Student: Which surface does this antibody Fv cover on its target, a CcdB family protein from Paracoccus?

The target is: MAQFDVYRLPDGRHLVDLQTDLVTVEASRITAPMVRPTSPLALTRLTPPVRLNDQDWVVIVPQLAAIPARNLRQRVGSLSDHADEIFRAIDILTHGF

The starting design is: VH: EVQLQQSGPVLVKPGASVKISCKASGYKYANLNMHWVRQSNGKSLEWIGRIYLKDDSTSYKHNFKDKASLTVDKSSSTAYMELHSLTSEDSAVYYCARGLGKYWGQGTTLTVSS VL: QAVVTQESALTTSPGETVTLTCRSSTGAITAENSVNWVQEKPDHLFTGLIAGTYDRLPGVPARFSGSLIGDKAALTITGAQTEDEAIYFCALYHEDLHVFGGGTKLTVL

Backbone model:
Amino acid sequence: MAQFDVYRLPDGRHLVDLQTDLVTVEASRITAPMVRPTSPLALTRLTPPVRLNDQDWVVIVPQLAAIPARNLRQRVGSLSDHADEIFRAIDILTHGF
Amino acid sequence: EVQLQQSGPVLVKPGASVKISCKASGYKYANLNMHWVRQSNGKSLEWIGRIYLKDDSTSYKHNFKDKASLTVDKSSSTAYMELHSLTSEDSAVYYCARGLGKYWGQGTTLTVSS
Amino acid sequence: QAVVTQESALTTSPGETVTLTCRSSTGAITAENSVNWVQEKPDHLFTGLIAGTYDRLPGVPARFSGSLIGDKAALTITGAQTEDEAIYFCALYHEDLHVFGGGTKLTVL
């Protein structure tokens, strides 16, 4: 379980793990959901477009949520090659710039 | 509402190059993958390659690396595939597709005949 | 170089459950891979059904599902319809490349 790992939930939702590997928080990970680019949620600088397994997605950074680590079971890939865009969106959300 | 419109059929001689276009309309989001696929004689599909419209990065199947060149014009939402050094074995129907997903172009028939 | 193998043809009846498979010559298809399923209807009408091995694309009927079964990727149609008569291709994504299978002709009688 590493930062930027992507998990598929049993209901088909996708979550990206955004918690740094430098910090141990027992039993939870901070995550953001992902949606297809055709979603009306996919329209802001807080929603960076990403590529997962050569498919187009958008990360909904404003919807950060802590998820029990035991619920993150099916790893389907990683967004580590999009780290800079995702970090920029988090910085905007938390610091305004 | 989303449509991929490809350029019309092409008849050329061996050794020529051609450029096939794929214009996207009805999309509100520009940073998407465009894939190119061919089908020979109504048989199996061959994946040629993909271009990511955001940064123009490309990936090609090995046997198409020197055959195909993928580009994009973001201002017109048009992807292009240039095919080089054509032989009769390149005769096929060529398709563009968004992410091998729901939306595919209508196909462009390429005939290479001496 | 991977060769992707599919059943050449399958026959089913309306209301039946049918499973199409997709196998790689280089080994088991796993979570390290991603498989797309594409439908070809008459007159070269192509559309994607499944991406990321499991994920039904928007607008695709719920009767279509993707999975891994043993060493293979699978497309299952639960309650086949006559309009599901088509050719079904899988495309295996691995190491930034896609490889298509030969396609399965599904007949619904």
């Amino acid at each position: 379980m590493a930062q930027f790992d992507v998990y598929r939930l049993p209901d088909g939702r996708h979550l990206v793990d955004l918690q740094t590997d430098l910090v141990t928080v027992e039993a939870s990970r901070i995550t953001a959901p992902m949606v297809r680019p055709t979603s009306p949620l996919a329209l802001t600088r807080l929603t960076p477009p990403v590529r997962l397994n050569d498919q187009d997605w958008v990360v909904i950074v404003p919807q950060l949520a802590a998820i029990p680590a035991r619920n993150l079971r099916q790893r389907v890939g990683s967004l580590s090659d999009h780290a800079d865009e995702i970090f920029r969106a988090i910085d905007i959300l938390t610091h305004g710039f | 509402e989303v449509q991929l419109q490809q350029s019309g059929p092409v008849l050329v001689k061996p050794g020529a190059s051609v450029k096939i276009s794929c214009k996207a309309s009805g999309y509100k989001y520009a940073n998407l993958n465009m894939h190119w696929v061919r089908q020979s004689n109504g048989k199996s599909l061959e994946w040629i390659g993909r271009i990511y419209l955001k940064d123009d990065s490309t990936s090609y199947k090995h046997n198409f690396k020197d055959k195909a060149s993928l580009t994009v014009d973001k201002s017109s939402s048009t992807a292009y595939m240039e095919l080089h050094s054509l032989t009769s074995e390149d005769s096929a129907v060529y398709y563009c597709a968004r992410g091998l997903g729901k939306y595919w172009g209508q196909g462009t028939t390429l005939t290479v005949s001496s | 170089q991977a060769v992707v193998t599919q059943e050449s043809a399958l026959t089913t009846s309306p209301g039946e459950t049918v499973t199409l498979t997709c196998r790689s010559s280089t080994g088991a298809i796993t979570a390290e891979n991603s498989v797309n399923w594409v439908q070809e209807k008459p007159d070269h009408l192509f559309t994607g059904l499944i991406a990321g091995t499991y994920d039904r694309l928007p607008g695709v009927p719920a009767r279509f599902s993707g999975s891994l079964i043993g060493d293979k990727a699978a497309l299952t149609i639960t309650g086949a319809q006559t309009e599901d008569e088509a050719i079904y291709f899988c495309a295996l994504y691995h190491e930034d490349l896609h490889v298509f299978g030969g396609g399965t002709k599904l007949t619904v009688l």

Tutor: It covers strands and loops around N53, D54, Q55 and D56, with R8, R36 and R51 nearby. All structures and outcomes here are computed predictions, not measurements. Numbering runs sequentially along each chain, without an antibody scheme. Binder residues are marked heavy or light; the rest are the target's. Each variant builds on, and is compared with, the incumbent, the best design so far.

Student: What happens to binding if we go with heavy L32T, heavy N33M and light Y93R?

Tutor: Predicted binding gets much weaker. In the incumbent, heavy L32 rests against P37 and D56, heavy N33 hydrogen-bonds to D54 and D56, and light Y93 lies against N53 and D54. The variant has no reliable placement, and no single replacement can be blamed.

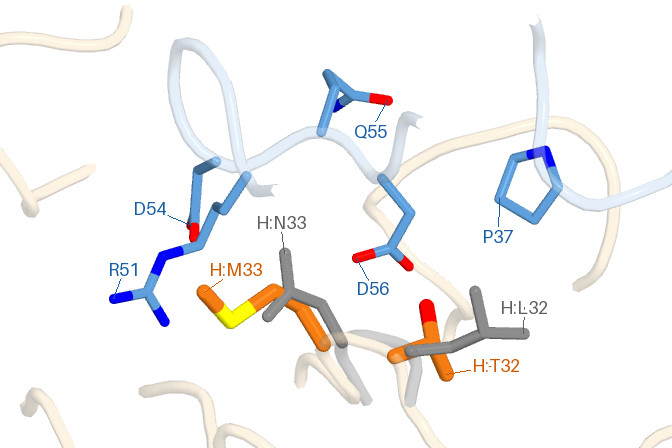
Heavy N33M and L32T, overlaid on the earlier complex near P37 and D54 to D56, with old side chains gray, new ones orange and target residues blue. Throughout, dashed lines are the polar contacts of just the one model drawn; the discussion ignores those that don't recur across predictions.

Student: Is light D55S favourable?

Tutor: No, it is predicted to be strongly unfavourable. The aspartate forms a salt bridge with R8 and a hydrogen bond with H14. Serine is shorter and uncharged, which may explain why no convincing complex emerges.

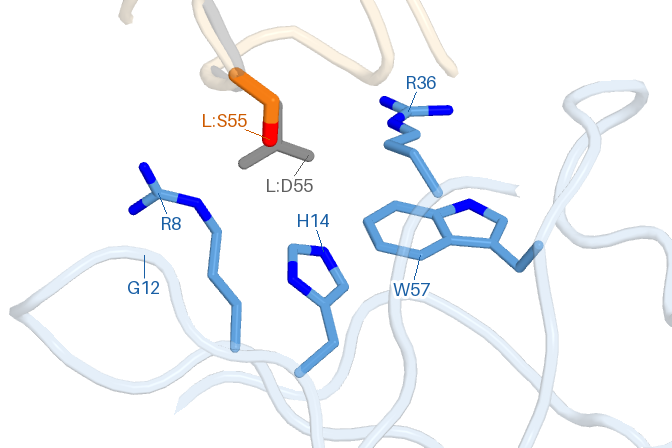
Light D55S, overlaid on the earlier complex near R8 and H14.

Student: What happens when the binder carries light D55F?

Tutor: Modelled binding deteriorates sharply, and the placement is uncertain. Both a small polar group and a large ring fall short, suggesting that the charge facing R8 matters.

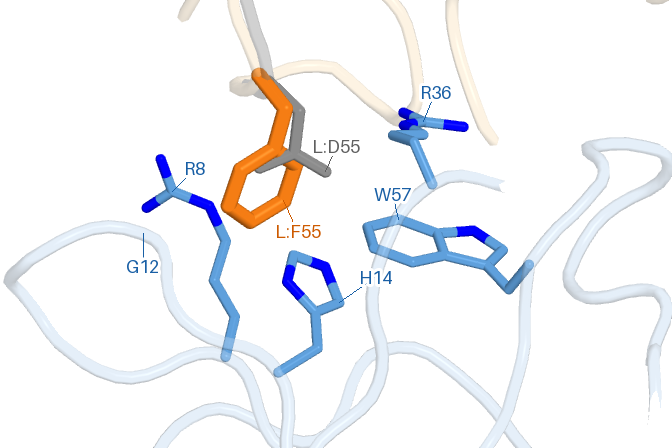
Light D55F, overlaid on the earlier complex near R8, H14 and R36.

Student: What if we go with heavy L32Q, light S34F and light A51P?

Tutor: Predicted binding gets much weaker. Heavy L32 touches P37 and D56, light S34 touches N53, and light A51, in the framework, touches Q55. Added bulk or proline's rigid backbone could spoil that fit, but there is no trustworthy structure to tell.

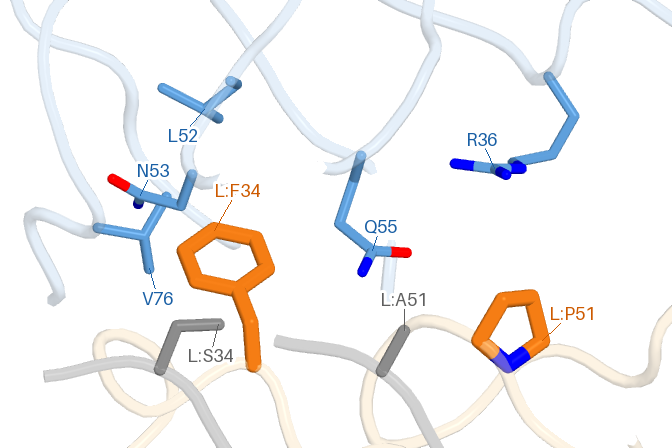
Light S34F and A51P near N53 and Q55.

Student: Are light N36Q, L57Q and H98G favourable together?

Tutor: No, the prediction is very unfavourable. Light N36 and light L57 only graze Q55 and R36, while light H98 hydrogen-bonds to D54. Glycine removes that side chain, though the three effects cannot be separated and the new arrangement is unresolved.

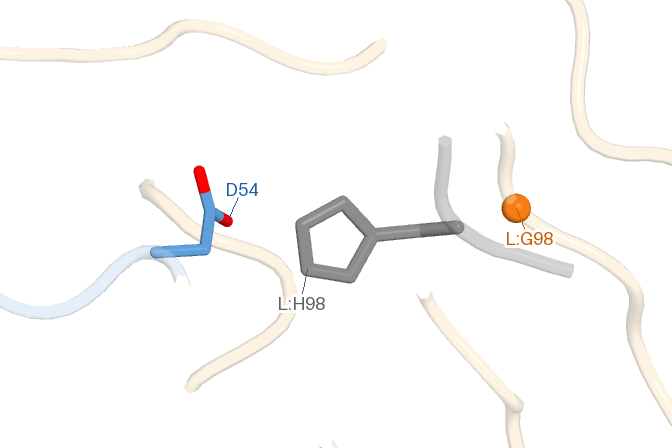
Light H98G beside D54.

Student: What happens when the binder carries heavy K54L?

Tutor: Binding is expected to deteriorate greatly. This CDR-H2 lysine pairs with E85, and leucine cannot supply a salt bridge. Where the variant sits is unclear.

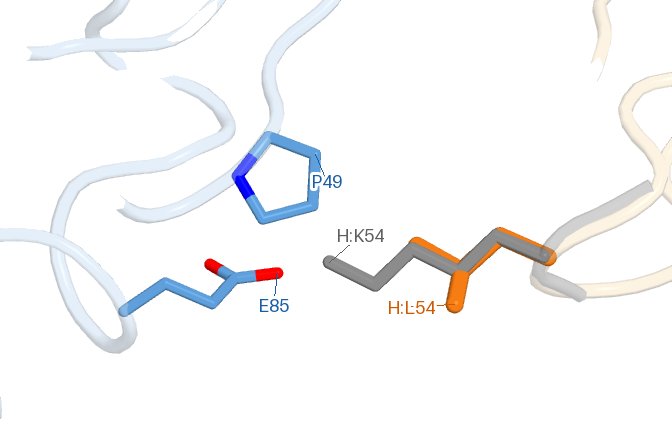
Heavy K54L, overlaid on the earlier complex near P49 and E85.

Student: And if we go with heavy Y52A?

Tutor: Predicted binding gets far weaker, with no dependable complex. The tyrosine lies against R51. Aromatic rings offer arginine a broad surface, which alanine's methyl group presumably cannot replace.

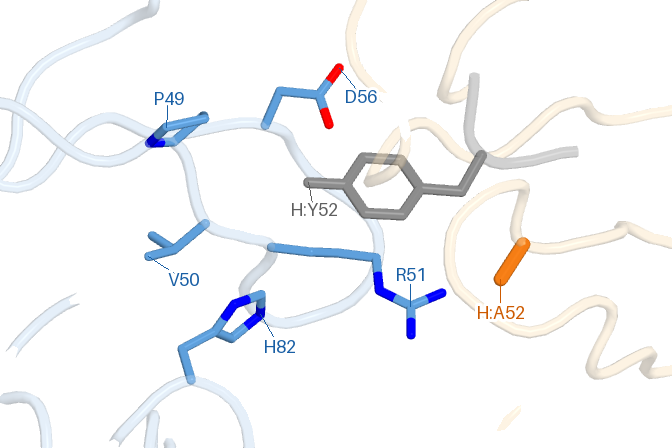
Heavy Y52A near P49, V50 and R51.

Student: Could you say whether heavy K102D is favourable?

Tutor: Yes, it is predicted to be highly favourable, and becomes the incumbent. The lysine has no lasting target contact, whereas aspartate forms a salt bridge with R36, plausibly turning repulsion into attraction. Light A31 also gains contact with Q74, and light E32 with R75 and V76, while some contacts with P49, N53 and Q55 go.

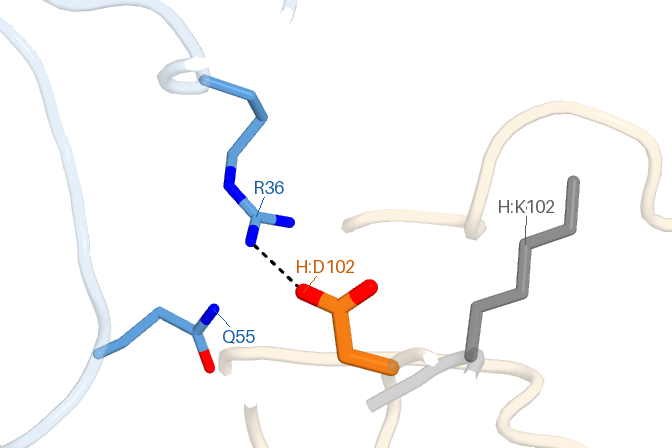
Heavy K102D near R36 and Q55.

Student: What happens when that design carries heavy G99D?

Tutor: Modelled binding deteriorates. The glycine now has no steady contact. Aspartate pairs with R36 and hydrogen-bonds to the backbone of D56, but sits near that residue's negative charge, and heavy D102 loses its bridge to R36. Those costs may outweigh the gains.

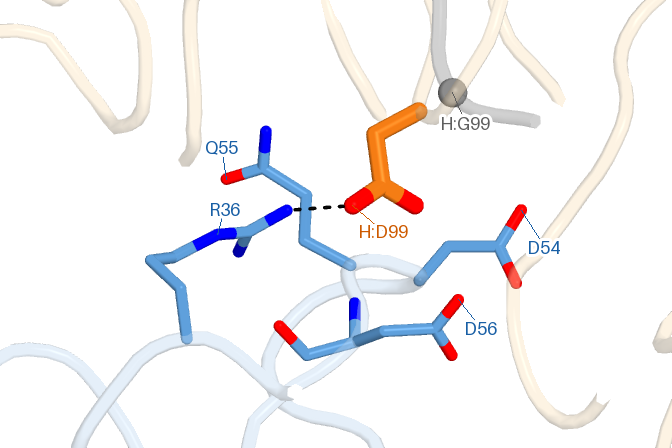
Heavy G99D near R36, Q55 and D56.

Student: What if we go with heavy N33S, heavy G99D and light Y54F?

Tutor: Predicted binding improves, and all three are carried forward. Heavy S33 gives up asparagine's hydrogen bonds to D54, keeps the backbone bond to D56 and adds one from its hydroxyl. Heavy D99 again reaches R36 and D56. Light F54 stays against R8 and touches Q74 without tyrosine's hydrogen bond. Since heavy G99D alone hurts, its companions seem to accommodate or outweigh it.

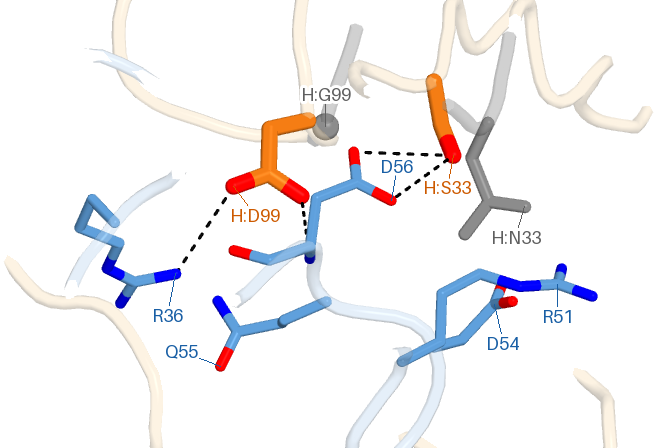
Heavy N33S and G99D near R36, D54 and D56.

Student: Is heavy S33D a favourable change?

Tutor: No, it is computed to be strongly unfavourable. It replaces the hydroxyl bonded to D56 with a negative charge near both D54 and D56. Repulsion is a likely cause, though the variant cannot be placed reliably.

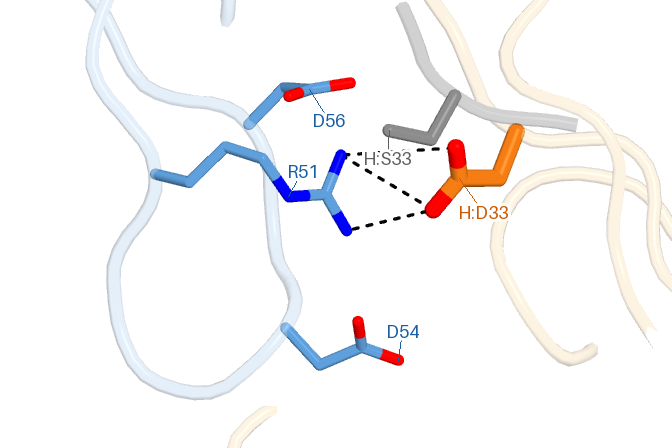
Heavy S33D near R51, D54 and D56.

Student: What happens when the binder carries heavy R98Q?

Tutor: Predicted binding stays about level, and the incumbent stands. Arginine only brushes T38, and glutamine only brushes D56, so neither seems to contribute much. Light G52 loses a backbone hydrogen bond to Q55 without evident cost.

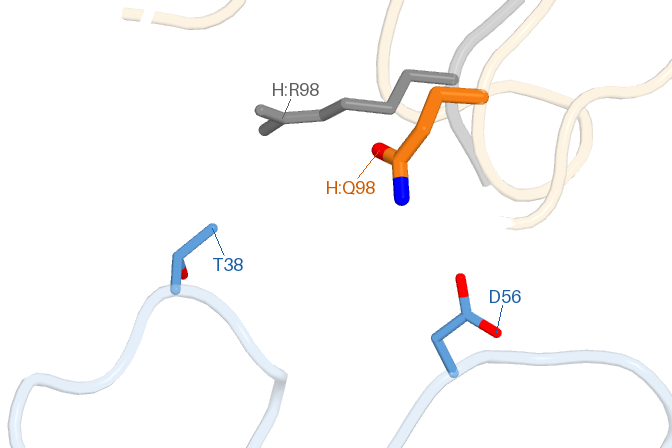
Heavy R98Q near T38 and D56.

Student: What if we go with heavy K54F?

Tutor: Modelled binding gets much weaker, with no settled arrangement. The lysine touches P49 and pairs with E85. As with leucine, a hydrophobic side chain appears to be a poor substitute for a flexible, positive one.

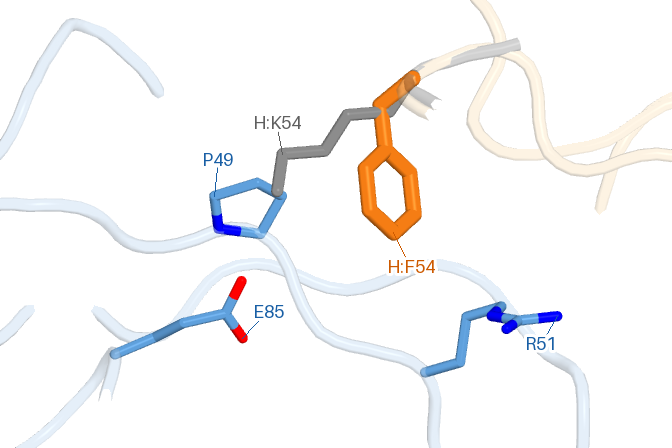
Heavy K54F, overlaid on the earlier complex near P49, R51 and E85.

Student: Is heavy S33N favourable?

Tutor: No, the prediction is very unfavourable. Asparagine recovers its hydrogen bonds to D54 but lacks serine's side-chain bond to D56. This reversal isolates the position: serine matters in this background, perhaps through its size and that bond.

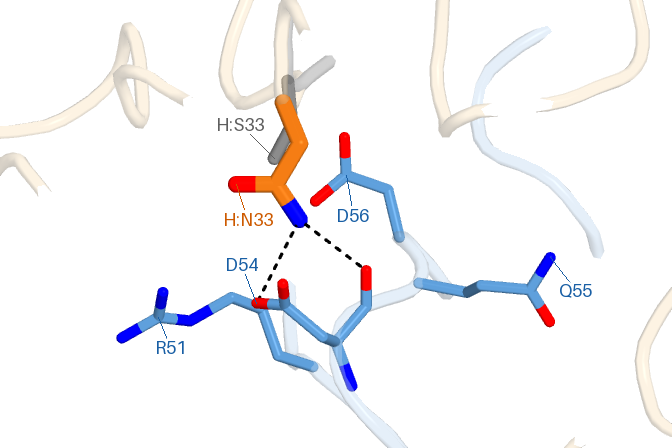
Heavy S33N near D54, Q55 and D56.

Student: What happens when the binder carries heavy N31F?

Tutor: Binding is expected to improve, making this the incumbent. Asparagine touches P49, yet phenylalanine has no steady target contact, so its own contacts do not explain the gain. Elsewhere, R36 trades heavy D99 for light D55 as a salt-bridge partner, and heavy D99 settles against Q55. The effect may be indirect.

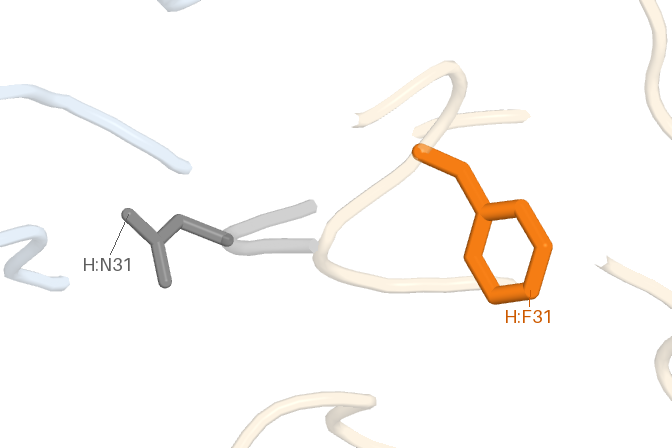
Heavy N31F, with the old binder overlaid on the new complex and no target residue close enough to draw.

Student: What if we go with light D55H?

Tutor: Predicted binding gets weaker. Aspartate bridges both R8 and R36, while the mostly neutral histidine holds neither. Heavy D99 regains R36, apparently without making up the loss.

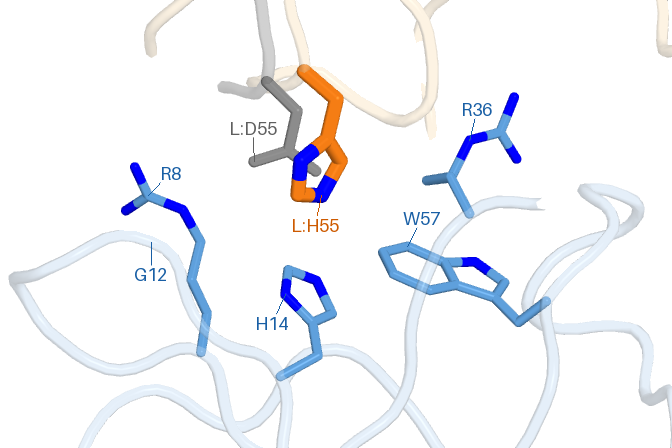
Light D55H near R8, H14 and R36.

Student: Is light D55Y favourable?

Tutor: No, it is predicted to be unfavourable. Tyrosine leans on R36, but both salt bridges go, as do light-chain contacts with Q55 and Q74. Again, negative charge seems to suit this spot.

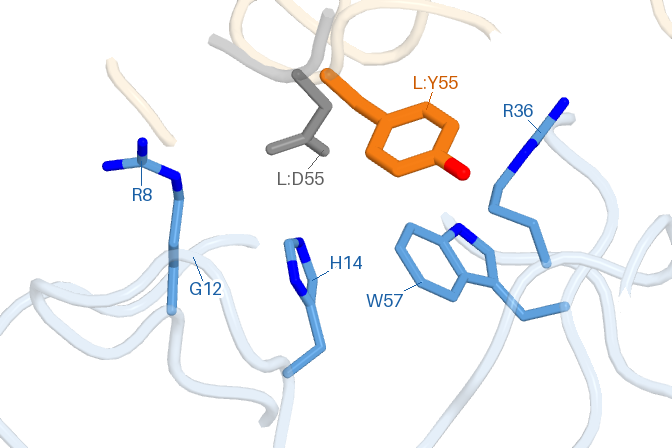
Light D55Y near R8, R36 and W57.

Student: What happens when the present incumbent carries heavy S33N?

Tutor: Modelled binding deteriorates. Asparagine bonds to the backbone of D54, but the side-chain bond to D56 disappears and heavy L32 leaves P37. The smaller serine still appears to fit better.

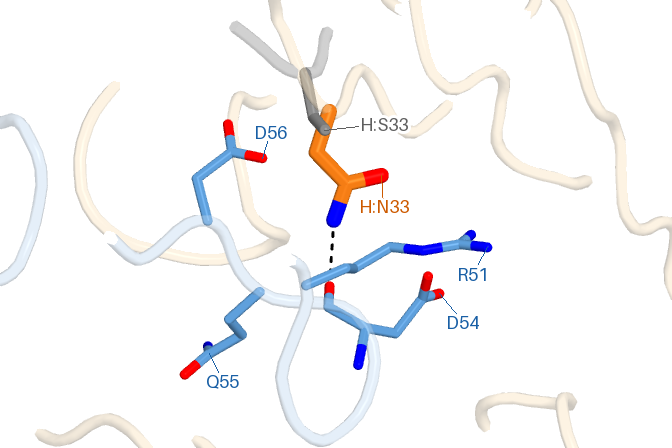
Heavy S33N near R51, D54 and D56.

Student: Which design comes out best?

Tutor: The one with heavy N31F, N33S, G99D and K102D, plus light Y54F. It is predicted to bind far better than the start, with a confidently modelled interface.

Its sequence is: VH: EVQLQQSGPVLVKPGASVKISCKASGYKYAFLSMHWVRQSNGKSLEWIGRIYLKDDSTSYKHNFKDKASLTVDKSSSTAYMELHSLTSEDSAVYYCARDLGDYWGQGTTLTVSS VL: QAVVTQESALTTSPGETVTLTCRSSTGAITAENSVNWVQEKPDHLFTGLIAGTFDRLPGVPARFSGSLIGDKAALTITGAQTEDEAIYFCALYHEDLHVFGGGTKLTVL

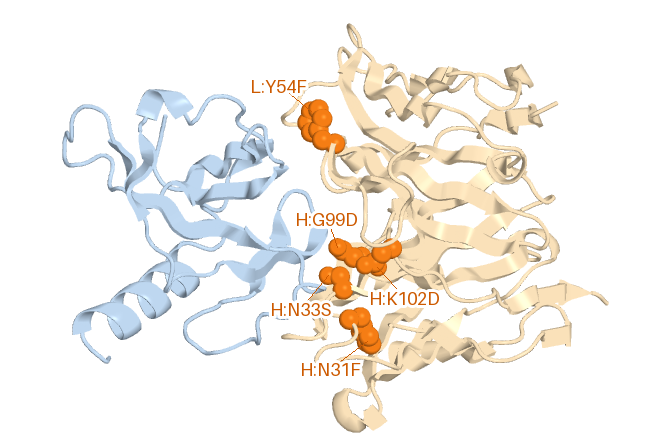
The whole final complex, with the target pale blue, the binder pale orange and side chains that differ from the start as orange spheres.

Student: So what does this target want from a binder?

Tutor: The predictions favour hydrogen bonds along the central stretch: light H98 to D54, light N36 to Q55, and heavy D99 and the small hydroxyl of heavy S33 to D56. Heavy R50 adds a salt bridge to D54. Around these, aromatic heavy Y52 meets R51, light Y93 covers N53 and D54, light F54 meets R8, and aliphatic heavy L32 rests on P37.

They also favour acidic side chains near R8 and R36, notably light D55 and heavy D102, and lysine at heavy 54. The final model shows no salt bridge for heavy D102 or heavy K54, however, so their roles are less certain, and the benefit of heavy F31 remains unexplained.

They disfavour removing the charge at light 55, putting hydrophobic residues at heavy 54, trimming heavy Y52 to alanine, and placing aspartate or asparagine at heavy 33. Heavy G99D appears in an improved design only with accompanying replacements, so avoid making it alone.